# Reshaping a minibinder against a Rotaria SGNH hydrolase-type esterase domain-containing protein

Target sequence: MYDMVLQRTNQDTKLSVMTVIENGYYSPDSNYDQQRQILNEMIRNYAENHHDQNRICLVDLDKNIKYHSIEDVNQRNIIWDDFVHLTADGYDQMAKIIFQEIYKNIN

Starting binder: MRFGPLPLMILLRKDRLYALFLDADDPDGDYATLFEYERGKDGKFYLIAVDEPMPLEDALERMIEKVERV

The two are predicted to dock like this:
Amino acid sequence: MYDMVLQRTNQDTKLSVMTVIENGYYSPDSNYDQQRQILNEMIRNYAENHHDQNRICLVDLDKNIKYHSIEDVNQRNIIWDDFVHLTADGYDQMAKIIFQEIYKNIN
Amino acid sequence: MRFGPLPLMILLRKDRLYALFLDADDPDGDYATLFEYERGKDGKFYLIAVDEPMPLEDALERMIEKVERV
């Protein structure tokens, strides 16, 4: 999918690829979360190993937004509204992470 | 299987930014929403359009078509 997008867009078009954040319904040991972790490593490798680094940017959301490692429910509930939805503050934090990386790559 | 809105990718060209999100409320997981932003004079991106949710392949095609016209 990513290669097709880059091939079909102009050379001045930049692509940001994002890792997939956790799902509270599935523990880190679950089959779903193991597949998610594998996918995220593939995404990171794609961005790091791409032959044209001027066209690609990684936004590692999975590294910056956590669910299962946040043991304190009060701290978790600042970011997460339920098992799968973010609070308004959580979506604001996601947007900050995304745009911070985008602004670094604008020259 | 339920998940919240999931950002899939972003395309940036000149002063236009296109963000593609997987629809959180689709139980089949195949619909996406395309967001379009324009860069203001302050250097920040502001939302100018949101397409209705459509099948992911269609949203992707639409995003590519739009960014190539910038």

All structures and binding outcomes here are computed predictions, not measurements.

## Step 1: phenylalanine 3 to tryptophan, proline 7 to serine, arginine 13 to glutamate, isoleucine 64 to methionine

Binder Phe3 only grazes the target, Pro7 and Ile64 lie on largely nonpolar patches, and Arg13 pairs with target Asp12. Given these replacements, predicted binding drops sharply. No reliable pose emerges, though glutamate might repel that aspartate. The start remains the working design, which changes only when a step improves on it.

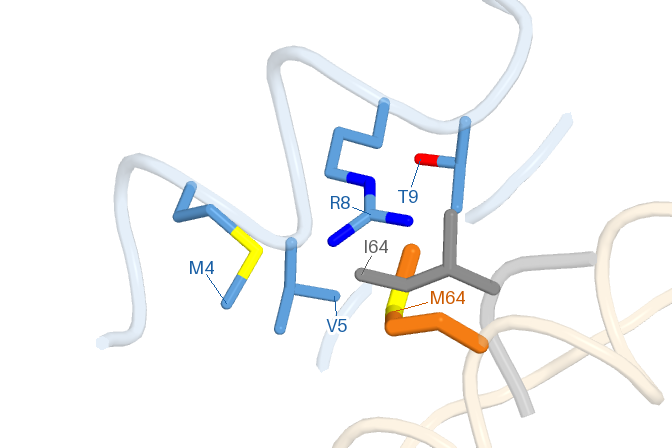
Isoleucine 64 (old, gray) to methionine (new, orange), beside target Met4, Val5, Arg8 and Thr9 (blue). These views use one predicted model apiece and draw its polar contacts as dashes; only those that persist from model to model count as bonds in the text.

## Step 2: isoleucine 10 to phenylalanine, leucine 11 to methionine, lysine 14 to tyrosine, aspartate 25 to tryptophan

Binder Ile10 touches target Met18 and Ile102, and binder Leu11 target Val5, Thr13 and Leu15; the others are peripheral. This set flags a possible affinity loss. Both strand positions add packing, but binder Pro5 leaves target Tyr91, so the larger residues may shift the fit.

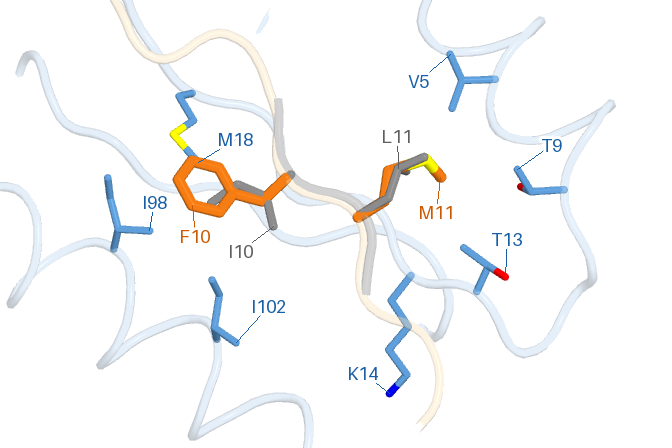
Isoleucine 10 to phenylalanine and leucine 11 to methionine, near target Val5, Met18 and Ile98.

## Step 3: glycine 4 to serine, proline 5 to arginine, leucine 6 to glutamine, glutamate 68 to asparagine

The old residues contact target Val84, Tyr91, Val20 and Asn10, respectively. With these replacements, binding would probably improve, and they enter the working design.

Position 4 loses its hydrogen bond, but the others bond to the target's backbone: binder Arg5 at Ile21, Glu22 and Val84, binder Gln6 at Thr19 and Ile21, and binder Asn68 at Arg8 and Asn10. Satisfying exposed backbone groups plausibly helps, although no replacement is tested alone.

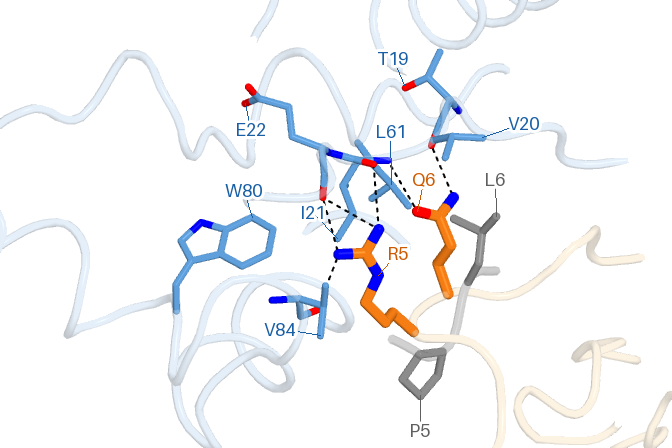
Leucine 6 to glutamine and proline 5 to arginine, near target Thr19, Ile21, Glu22 and Val84.

## Step 4: arginine 5 to lysine, arginine 13 to glutamine, asparagine 68 to histidine

Binder Arg5 and Asn68 hold target backbone, while Arg13 pairs with target Asp12. These changes severely undermine the modelled interaction. The likely cost is losing position 5's hydrogen bonds, the salt bridge and the bond to target Asn10.

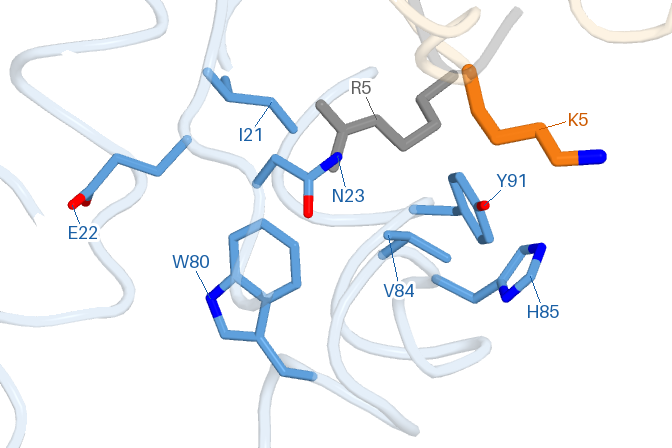
Arginine 5 to lysine, near target Ile21, Val84 and Tyr91.

## Step 5: arginine 2 to phenylalanine, leucine 12 to tryptophan, leucine 17 to valine, phenylalanine 45 to tryptophan

Binder Arg2 is marginal, Leu12 pairs backbones with target Lys14, and binder Leu17 and Phe45 cover the target's last helix. Predicted binding falls with this set. Binder Phe2 and Trp12 gain packing, perhaps outweighed by position 45 releasing target Tyr103 and Ile106.

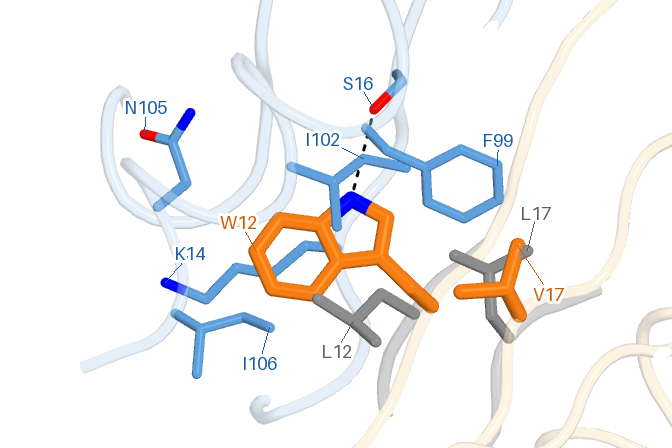
Leucine 12 to tryptophan and leucine 17 to valine, near target Lys14, Phe99 and Ile102.

## Step 6: proline 7 to leucine, isoleucine 10 to leucine, arginine 39 to glutamine

Binder Pro7 and Ile10 share target Met18, and binder Arg39 touches target Ile106. The prediction signals a possible loss of affinity. Binder Gln39 disengages and Gln6 loses its hydrogen bonds, suggesting that rigid proline helps position the loop.

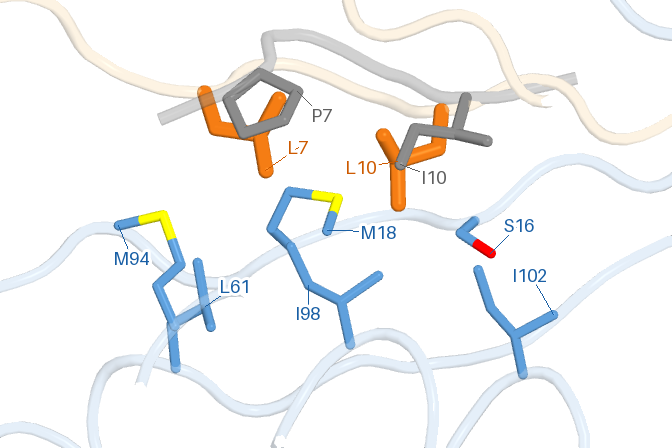
Isoleucine 10 and proline 7 to leucine, near target Met18 and Ile98.

## Step 7: leucine 11 to glutamine, glycine 43 to asparagine, asparagine 68 to serine

Binder Leu11 sits against target Val5, Thr13 and Leu15; binder Gly43 is peripheral and Asn68 holds target backbone. If these were replaced, binding would probably suffer. Binder Asn43 bonds to target Tyr103, but binder Gln11 leaves target Leu15 and binder Ser68 seems too short to keep asparagine's bonds.

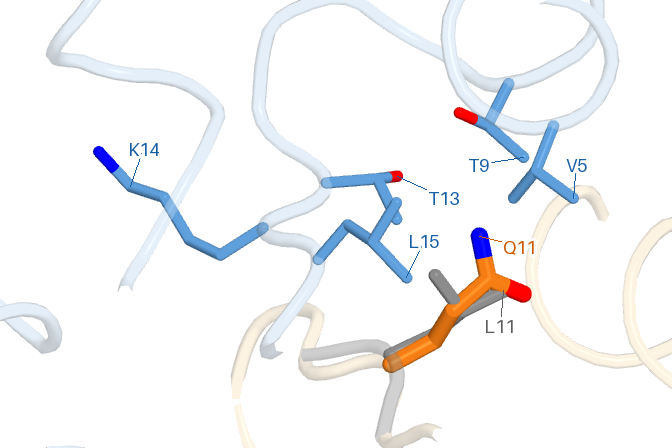
Leucine 11 to glutamine, near target Val5, Thr13 and Leu15.

## Step 8: proline 7 to phenylalanine, isoleucine 10 to leucine, valine 67 to tyrosine

Binder Pro7 and Ile10 meet target Met18; binder Val67 meets target Thr9 and Thr13. The replacements greatly weaken the predicted interaction. Although binder Tyr67 adds hydrogen bonds, Gln6, Leu8 and Met9 lose packing, possibly displaced by the added bulk.

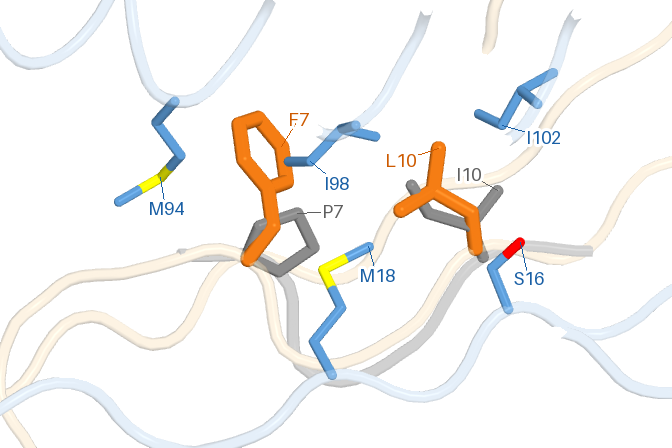
Isoleucine 10 to leucine and proline 7 to phenylalanine, near target Met18 and Ile98.

## Step 9: arginine 39 to valine, isoleucine 64 to leucine, valine 67 to histidine

Binder Arg39 touches target Ile106, while binder Ile64 and Val67 share target Thr9. Given these replacements, computed binding drops steeply. Binder His67 bonds to target Thr13, yet positions 9, 11, 17, 39 and 64 of the binder shed contacts, suggesting poorer seating.

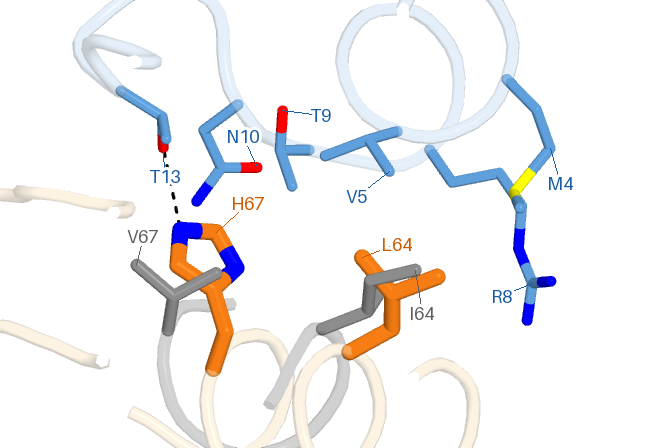
Isoleucine 64 to leucine and valine 67 to histidine, near target Val5, Thr9 and Thr13.

## Step 10: glutamine 6 to alanine, isoleucine 10 to leucine, leucine 12 to methionine

All three binder residues hydrogen-bond to target backbone. A possible affinity loss is flagged here. The strand pairing at 10 and 12 survives, but alanine gives up the bonds to target Thr19 and Ile21, the likeliest cost.

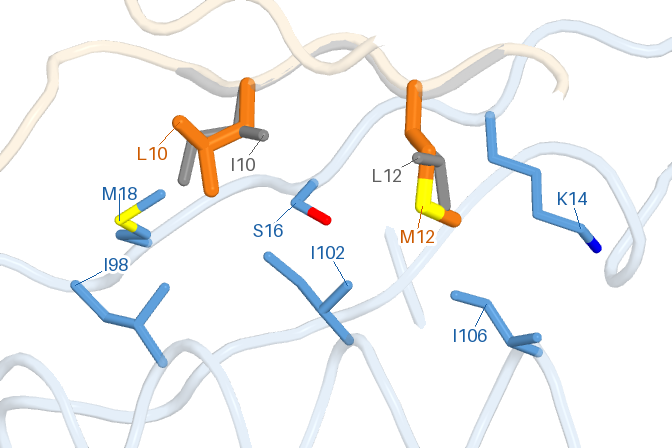
Isoleucine 10 to leucine and leucine 12 to methionine, near target Lys14, Ser16 and Ile102.

## Step 11: arginine 5 to lysine, arginine 13 to lysine, glutamate 61 to glutamine

Binder Arg5 holds target backbone; Arg13 and Glu61 form salt bridges with target Asp12 and Arg8. Were these changes made, binding would probably be compromised. Binder Lys13 keeps its bridge and Gln61 retains a hydrogen bond, but Lys5 loses the backbone bonds, perhaps for lack of arginine's branched donor group.

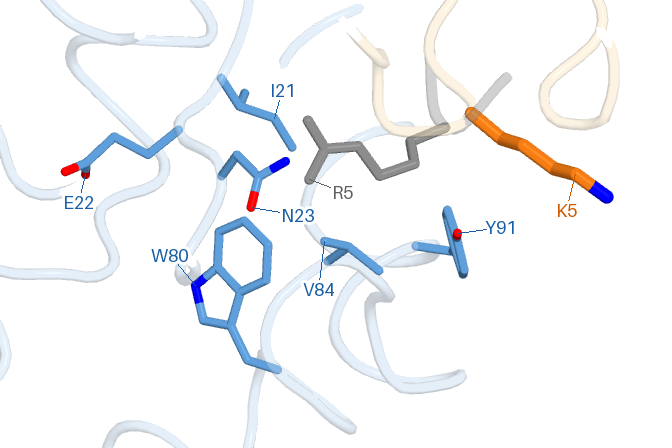
Arginine 5 to lysine, near target Ile21, Glu22 and Val84.

## Step 12: arginine 5 to leucine, leucine 8 to phenylalanine, leucine 60 to isoleucine

Binder Arg5 links two target loops, and both leucines touch target Met1. Owing to these replacements, the modelled interaction weakens. Target Met1 stays covered, but binder positions 5 and 6 both lose their hydrogen bonds, which probably explains the decline.

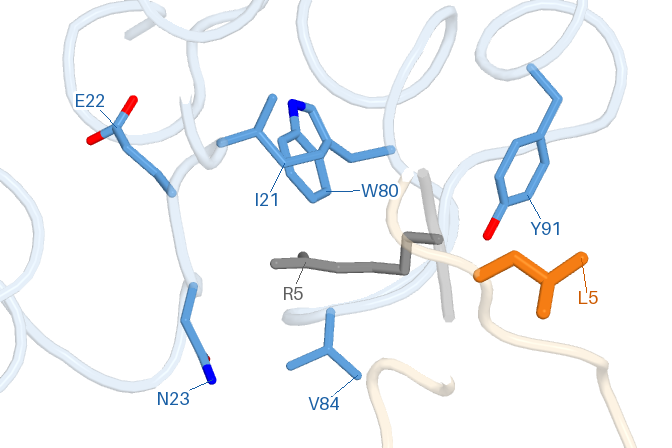
Arginine 5 to leucine, near target Ile21, Val84 and Tyr91.

## Step 13: glutamine 6 to tryptophan, leucine 8 to tryptophan, isoleucine 64 to leucine, valine 67 to serine

Binder Gln6 bonds to target Thr19 and Ile21; the others pack along the target's N-terminal stretch. Predicted binding declines with these replacements. Binder Trp6 offers only packing, while Leu64 and Ser67 leave target Thr9, both plausible costs.

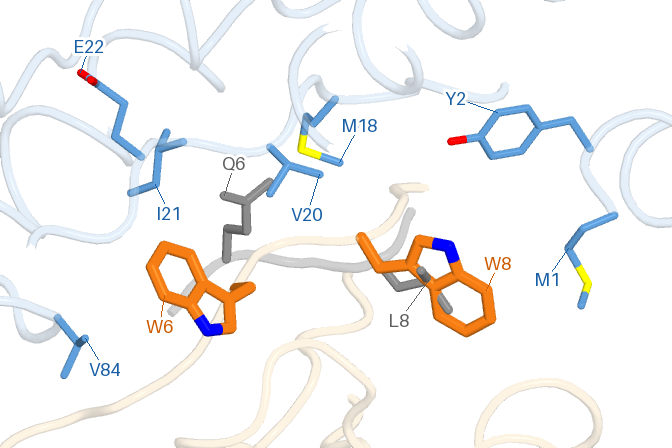
Glutamine 6 and leucine 8 to tryptophan, near target Met1 and Ile21.

## Step 14: leucine 8 to phenylalanine, arginine 13 to leucine, arginine 39 to asparagine

The old residues contact target Met1, Asp12 and Ile106, respectively. The model flags a possible drop in affinity. The salt bridge disappears and binder Phe45 slips off target Tyr103 and Ile106; either could account for it.

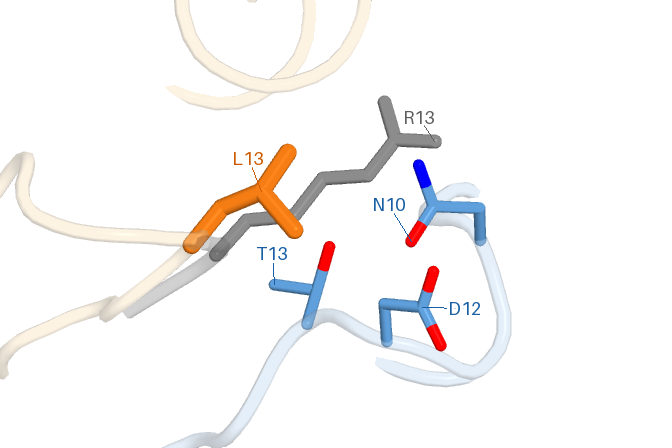
Arginine 13 to leucine, near target Asn10, Asp12 and Thr13.

## Step 15: methionine 1 to serine, leucine 12 to threonine, threonine 33 to valine

Of these, only binder Leu12 has a steady contact, with the backbone of target Lys14. With this set, binding would probably improve, so it joins the working design. Binder Thr12 keeps the pairing, Leu17 gains target Phe99, and binder Phe45 regains a backbone bond to target Tyr103. Threonine's preference for strands may contribute.

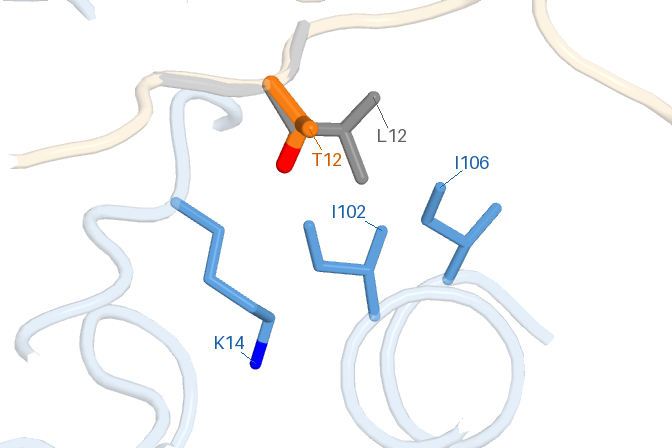
Leucine 12 to threonine, near target Lys14, Ile102 and Ile106.

## Step 16: isoleucine 10 to valine, leucine 11 to phenylalanine, valine 67 to glutamate

Binder Ile10 touches target Met18 and Ile102; binder Leu11 and Val67 share target Thr13. These replacements strongly undermine the predicted interaction. Local contacts largely persist, but binder Met9 leaves target Val5 and binder Phe45 leaves target Tyr103, hinting at a shifted strand.

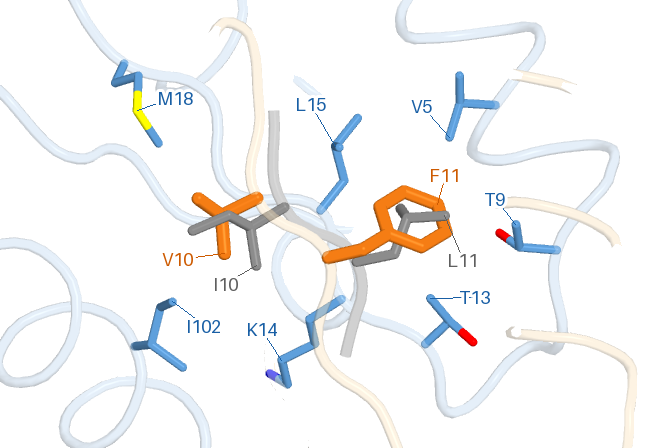
Isoleucine 10 to valine and leucine 11 to phenylalanine, near target Val5, Leu15 and Met18.

## Step 17: phenylalanine 3 to leucine, phenylalanine 35 to leucine, methionine 54 to arginine

None of these binder residues touches the target consistently. Given their replacement, predicted binding rises, and the set is kept. The new residues make no lasting contact either, so contacts do not explain the gain.

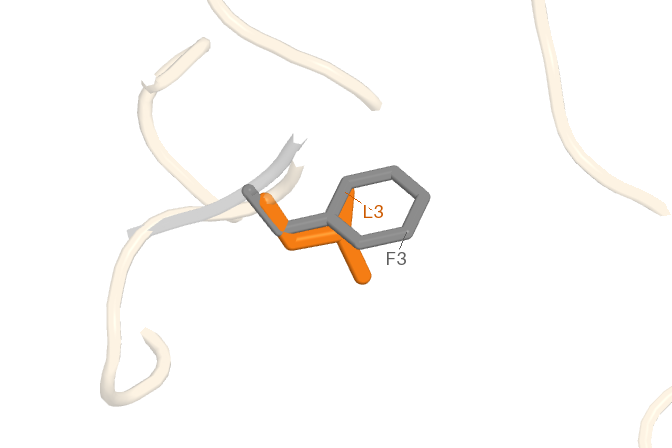
Phenylalanine 3 to leucine, with no target residue near enough to draw.

## The final design and what the target wants

The best design combines steps 3, 15 and 17 and is predicted to bind far better than the start.

Final binder: SRLSRQPLMILTRKDRLYALFLDADDPDGDYAVLLEYERGKDGKFYLIAVDEPRPLEDALERMIEKVNRV

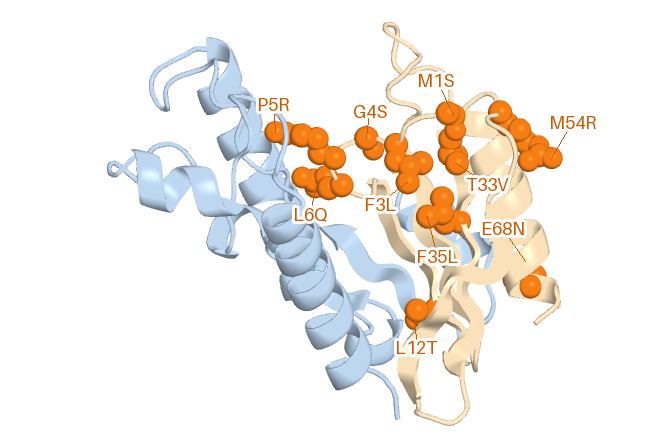
The final complex, target pale blue and binder pale orange, with changed side chains as orange spheres.

The predictions favor a binder strand paired, through positions 10 and 12, with the backbone of target Ser16 and Lys14. Around it they favor moderately sized nonpolar residues, binder Pro7, Met9, Ile10 and Leu11. Binder Leu17 and Phe45 cover the target's last helix, and binder Leu60, Ile64 and Val67 its N-terminal stretch.

The preferred polar residues have specific partners: binder Arg5, Gln6 and Asn68 bond to target backbone, while binder Arg13 and Glu61 complement the charges of target Asp12 and Arg8.

The predictions argue against removing these polar groups or adding aromatic bulk at binder positions 6 to 8 and 10 to 12, even where it brings new contacts. Since every step changes several residues, each positional preference remains an inference.